Side-chain replacements in a minibinder against DNA protection during starvation protein 1

Target, from Blastopirellula: MTDHGAVKELGKLLADFAVFYQKLRGYHWNVVGKDFFPLHAKFEELYVAAAESIDEIAERIRGLGGNPPCTLAEFLKLTTLVEDNSQASAEAMVANLHADMGKLNDHVKKVHTHAEEIGDTGTVIILEDFIVSLEKERWMLSSYLQT

Starting binder, 75 residues: SPNQEIIEILQSQIAALLERLANAEDPEEAELIIDAIIDDADEIVFFEEAEANEDGGEGEGGAGAALLRRRHHHQ

The two are predicted to dock like this:
């Protein structure tokens, strides 16, 4: 049974990654303070990885015969992440990203469960890689926060 | 304090998500928003506990923690 649920669920996940991506870029531009050099570099590393994940999700949707959402308005409508236009401290930026990665990981796991149920092996493989990466990066952010 | 700034940002996210939840049109959207709210609330509890242990017991009130325990009402 081909169901639009897998394509639809991947579209919502794509929107979360797109907003996460832009949030990382904003933090990369705006971080200040004693930890500028490592955080400036780390935020760039993370948004490069997020861009790769975005491309992979969008192309998986195409591979399943669907059409990915592809405008900023659609991303903002679908996402459960909250944009940040504040002048957050460097520590608050990292904590916000740590929370976002928790949301992303939980969302990925939900889509992963559905993909397994419907036998969508290609989606399962992609999402398992995301889970490992998100948990590793979240541990690194926790180490910065000393949590 | 740094932990209080973090807590306030997460509280603002929860407020925004609650507005989204009130306007959610389908059950899948609502479920994702609820999960995101719970994730933010879990993060707040963690930073509240870290601050209380570090500073010797600053009380922040516990209304959010009570809400979280309903979902984790173990099986």
């Amino acid at each position: 049974m081909t169901d639009h649920g897998a394509v639809k669920e991947l579209g919502k996940l794509l929107a979360d990654f797109a907003v996460f991506y832009q949030k990382l870029r904003g933090y990369h531009w705006n971080v200040v303070g004693k930890d500028f050099f490592p955080l400036h570099a780390k935020f760039e590393e993370l948004y490069v990885a997020a861009a790769e994940s975005i491309d992979e999700i969008a192309e998986r949707i195409r591979g399943l015969g669907g059409n990915p959402p592809c405008t900023l308005a659609e991303f903002l409508k679908l996402t459960t992440l909250v944009e940040d236009n504040s002048q957050a401290s460097a520590e608050a930026m990292v904590a916000n990203l740590h929370a976002d990665m928790g949301k992303l990981n939980d969302h990925v796991k939900k889509v992963h469960t559905h993909a397994e149920e419907i036998g969508d092996t290609g989606t399962v493989i992609i999402l398992e890689d995301f889970i490992v990466s998100l948990e590793k990066e979240r541990w690194m952010l926790s180490s910065y926060l000393q949590t | 304090s740094p932990n209080q700034e973090i807590i306030e940002i997460l509280q603002s996210q929860i407020a925004a998500l609650l507005e989204r939840l009130a306007n959610a049109e389908d059950p899948e959207e609502a479920e994702l928003i609820i999960d995101a709210i719970i994730d933010d609330a879990d993060e707040i509890v963690f930073f509240e506990e870290a601050e209380a242990n570090e500073d010797g017991g600053e009380g922040e009130g516990g209304a959010g923690a009570a809400l979280l325990r309903r979902r984790h009402h173990h099986q």

The site is a largely helical surface. Binder helix 1 runs along the target's A92, A95 and N96 and its T79–V82 loop, while the acidic helix 2 faces the target's K12, K103, K110 and R138. Residues are the binder's unless assigned to the target. Every structure and binding effect described here is a computational prediction, not a measurement.

1. If the binder takes on I9L and F47Y, its engagement with the target is predicted to improve. In helix 1, L9 packs against target N96, which isoleucine only grazed, perhaps because leucine branches farther from the backbone. In helix 2, Y47 trades phenylalanine's packing on target A95 for light contact with target A95, L145 and T147. Either could be responsible, and both are carried forward.

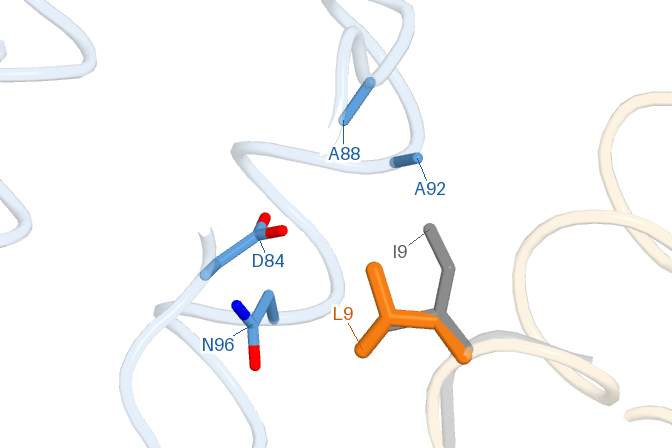
I9L near target A92 and N96, with the old side chain gray, the new one orange and target residues blue. Here and below, any dashes link polar atoms that lie close in one sampled model; the description keeps to bonds found in a majority of the models.

2. For P2I with R20K, the predicted binding verdict is strongly favorable. I2 rests against target E91, which proline hardly reached. At the other end of helix 1, R20 hydrogen-bonded to the backbone of target T79, and K20 also engages that of target L76 and K77. Its compact ammonium group plausibly suits the carbonyls gathered where this target helix ends. The pair joins the running best.

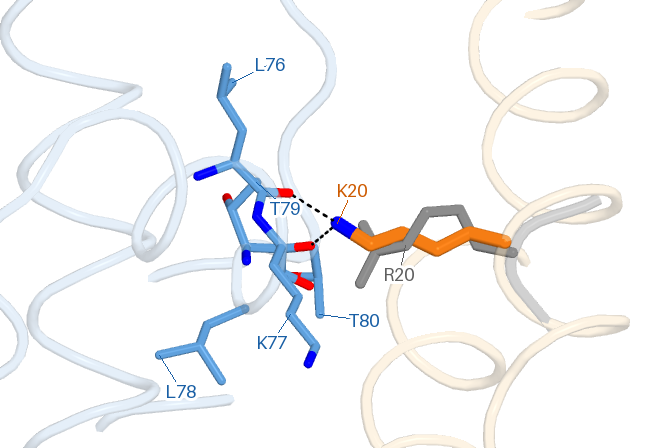
R20K beside target L76, K77 and T79.

3. For the binder carrying L10E, Y47Q, L68R and R69Q, predicted association is disfavored relative to the running best. Position 10 skims target A99 either way, and helix 3 positions 68 and 69 make no lasting contact. Q47 gives up tyrosine's light contacts. Although I2 gains packing on target A92, the hydrogen bond from Q13 to target K103 and the salt bridge from E43 to target R138 disappear, possibly explaining the decline. The mutant is dropped.

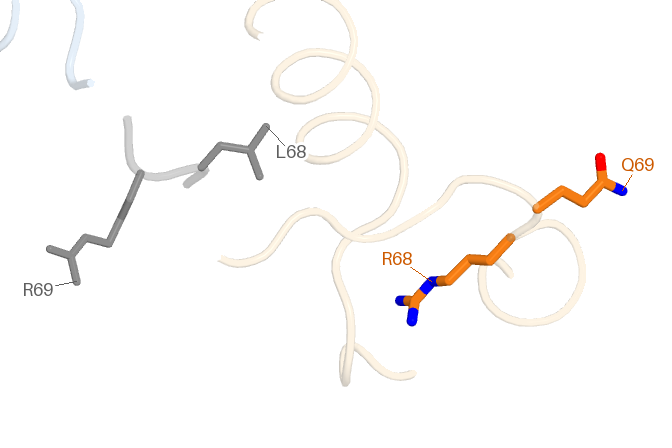
L68R and R69Q, with the old binder laid onto the new pose and no target residue close enough to draw.

4. The form with I6G and L32V is predicted to grip the target far less tightly. I6 lay against target A92 and A95, and L32 against target H107. The mutant cannot be placed reliably, so its contacts are unknown. Glycine removes a hydrophobic side chain and tends to destabilize helices, while valine shortens the reach from helix 2. Neither is kept.

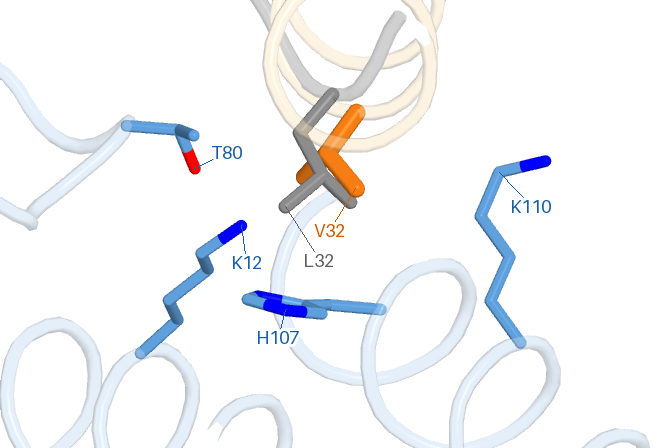
L32V near target K12, T80, H107 and K110.

5. With K20E and E31K, engagement will likely be severely impaired. E20 cannot donate lysine's hydrogen bonds to the target backbone and only brushes target T79. K31 loses glutamate's packing and salt bridge with target K110, now facing it with the same charge. Both charge reversals are discarded.

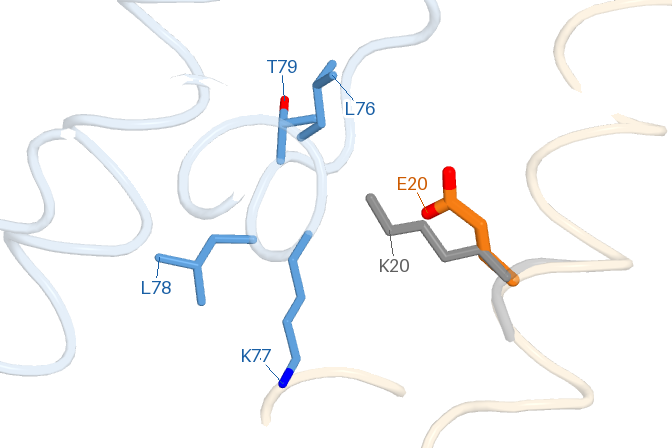
K20E beside target L76, K77 and T79.

6. Looking at Q13N and E29D, the computed verdict is favorable. N13 retains packing on target V82 and the hydrogen bond to target N96, but loses the bond to target K103. D29 forms a salt bridge with target K12, which glutamate scarcely contacted, and L9 gains packing on target A92. The shorter side chains may allow a closer fit, and both are carried forward.

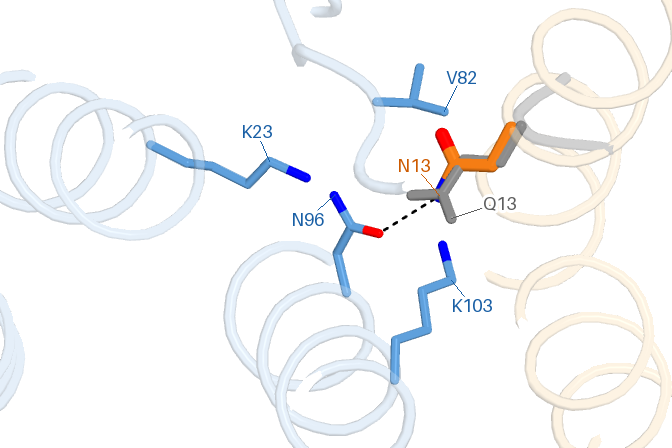
Q13N among target V82, N96 and K103.

7. With L9F and E43N, predicted association falls far below that of the running best. F9 still packs on target N96 but exchanges target A92 for D84, and N13 loses its hydrogen bond to target N96. The neutral N43 forfeits the salt bridge to target R138 and the hydrogen bond to target H98, and merely grazes target A99. The mutant is set aside.

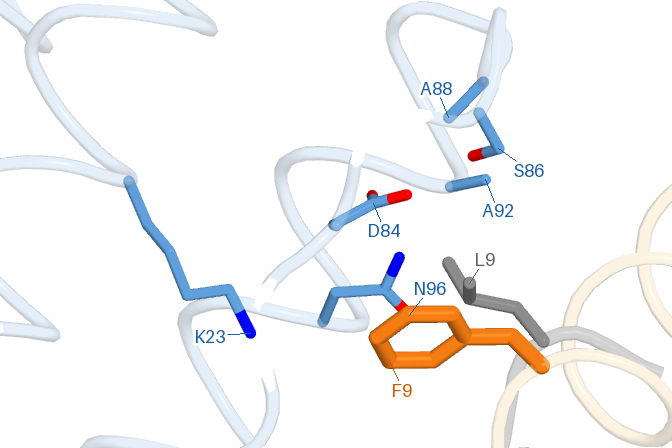
L9F among target D84, A92 and N96.

8. The form with L9F and I33L is expected to hold the target less tightly. L33 improves on isoleucine's faint contact with target T80, and E31 gains packing on target K110. However, F9 again shifts toward target D84, and the bond from N13 to target N96 is again lost, suggesting that the ring crowds this spot. The milder decline hints that E43N added to the damage in mutant 7. Neither replacement is retained.

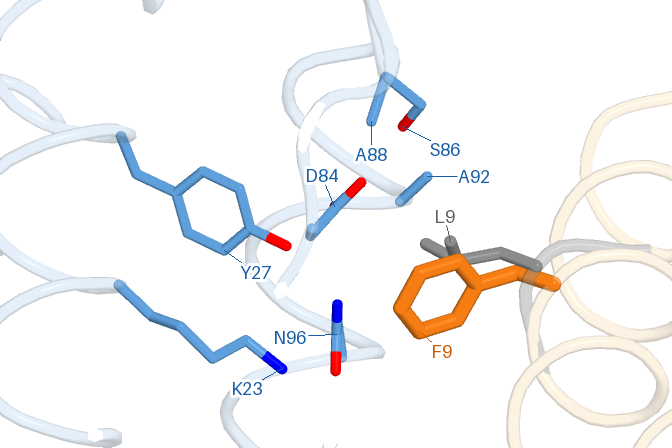
L9F with target D84, A88, A92 and N96.

9. If the binder takes on D29P and L32H, its modelled engagement is greatly impaired. H32 adds a hydrogen bond to target H107 and packing on target T80. P29, however, loses the salt bridge to target K12, and the bridges from D26 to target K12 and from E31 to target K110 also vanish. Proline may distort the start of helix 2, though histidine could also disturb these neighbors. Both are discarded.

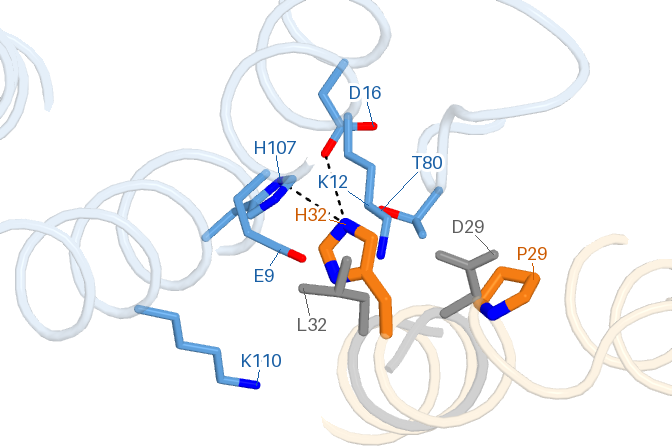
L32H and D29P near target K12, T80, H107 and K110.

10. For E5W, K20E, Y47D and R70N together, the predicted verdict is strongly unfavorable. No dependable binding arrangement emerges. Previously, E5 hydrogen-bonded to target S89, K20 held the target backbone, Y47 lay lightly against target A95, and R70 sat near the like-charged target R138. Relieving that repulsion may count for little beside the other changes, but their effects cannot be separated. None is kept.

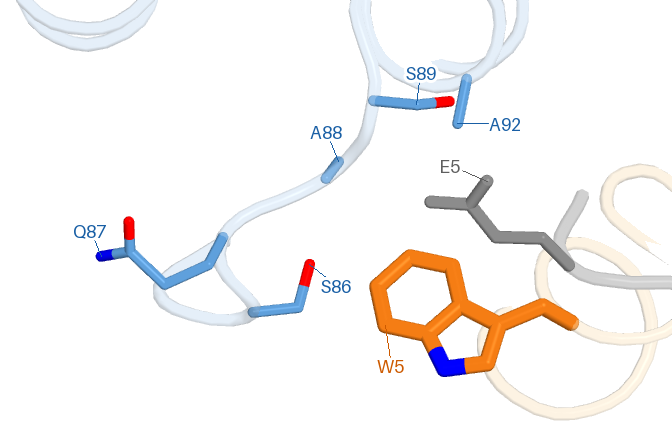
E5W near target S89 and A92, with the mutant laid onto the earlier design's pose.

11. For the binder carrying E5R and E28M, predicted association is weaker than for the running best. M28 removes a negative charge near target E9 and packs on target E9 and K12. R5, however, loses glutamate's packing on target A92 and its hydrogen bonds to the side chain and backbone of target S89. Arginine is a poor hydrogen-bond acceptor, which may account for the loss. The pair is dropped.

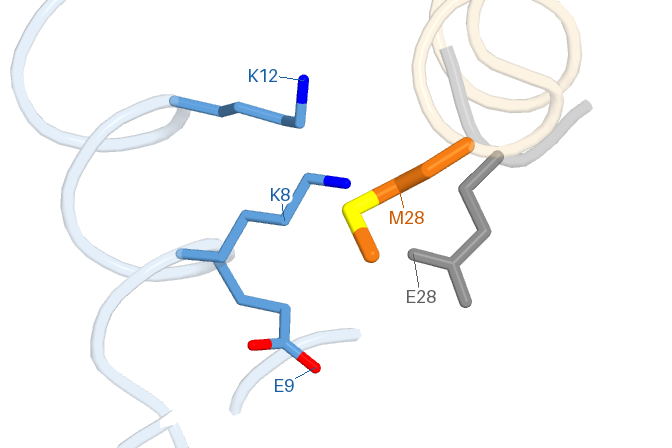
E28M beside target K8, E9 and K12.

12. The form with L18E, N23E, D40T and H72R is predicted to grip the target more tightly. Only position 40 makes steady target contact, and there a hydrogen bond to target K103 replaces a salt bridge. E28 also no longer sits close to the like-charged target E9. These contacts do not clearly explain the gain, and all four replacements are carried forward.

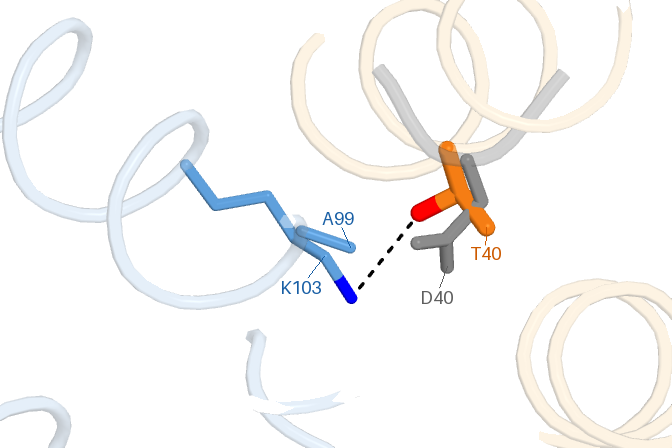
D40T beside target A99 and K103.

13. With L32A and Y47L, engagement will likely be much weaker. A32 loses leucine's packing on target K12 and H107 and only skims target T80, while L47 has no persistent contact. Packing of L9 on target A92 and of A36 on target K103 is also lost, suggesting that the smaller side chains loosen the wider interface. The running best stands.

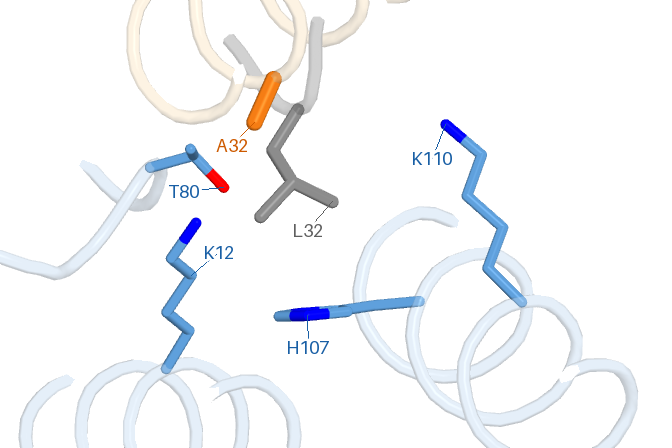
L32A near target K12, T80, H107 and K110.

14. Looking at A16V and L17Q, the computed verdict is neutral. Both helix 1 positions still pack on target V82. Q17 swaps leucine's packing on target T80 for a hydrogen bond to its backbone, perhaps an even trade, and E31 gains packing on target K110. The pair is not adopted.

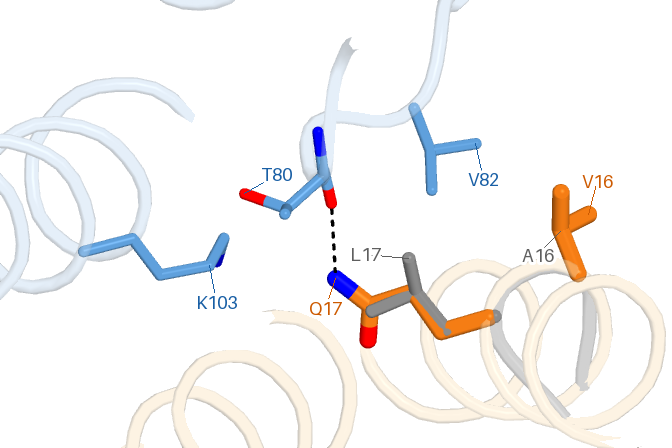
L17Q and A16V beside target T80 and V82.

15. With L32I and E43D, predicted association is disfavored relative to the running best. I32 keeps target H107 but exchanges target K12 for T80 and K110. D43 preserves the hydrogen bond to target H98 and the bridge to target R138, and adds a bond to the backbone of target A99. It loses packing on target H98, and E28 again approaches target E9, but the contacts offer no clear explanation. Neither replacement is kept.

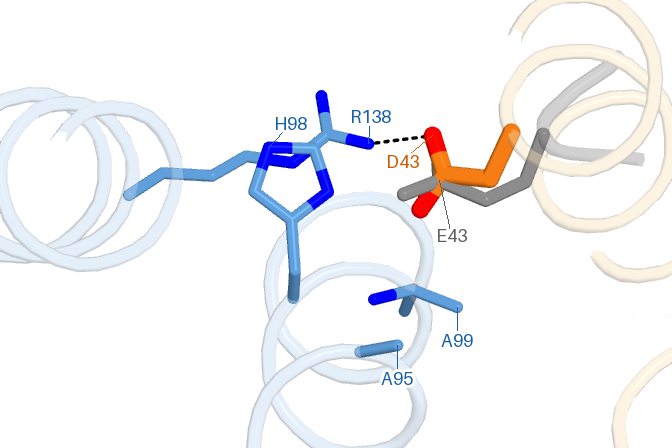
E43D among target H98, A99 and R138.

16. The form with E31K and Y47W is expected to grip the target about as tightly as the running best. K31 loses the salt bridge to target K110, while the larger W47 packs on target A95, L145 and T147, which tyrosine only brushed. The effects may cancel, or both may be small. This suggests that K20E drove much of the decline in mutant 5. The pair is not adopted.

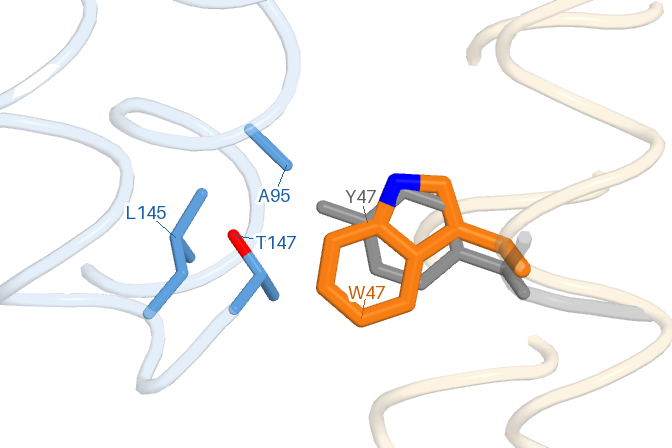
Y47W beside target A95, L145 and T147.

The best design overall is mutant 12, which has a confidently modelled interface and is predicted to bind far better than the start. It carries P2I, I9L, Q13N, L18E, R20K, N23E, E29D, D40T, F47Y and H72R.

Final binder: SINQEIIELLQSNIAALEEKLAEAEDPEDAELIIDAIIDTADEIVFYEEAEANEDGGEGEGGAGAALLRRRRHHQ

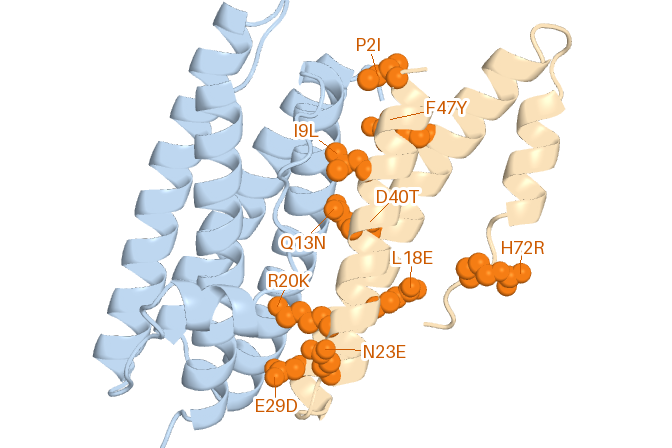
The whole final complex, with the target pale blue, the binder pale orange and side chains that differ from the start as orange spheres.

Because replacements always came in groups, preferences at single positions are inferences. On helix 1, the predictions favor aliphatic side chains at 2, 6 and 9 against target E91, A92, A95 and N96. They also favor glutamate at 5 for target S89, a short amide at 13 for target N96, and lysine at 20 for the target backbone at L76, K77 and T79. Positions 16 and 17 tolerate some variation around target V82.

From the connecting loop through helix 2, the predictions favor acidic residues facing target K8, K12 and K110, leucine at 32 against target H107, and glutamate at 43 between target H98 and R138. A neutral hydrogen-bonding residue appears sufficient at 40, and an aromatic ring seems to suit 47. The predictions argue against reversing the charge at 5 or 20, glycine at 6, phenylalanine at 9, proline at 29, and smaller side chains at 32 or 43.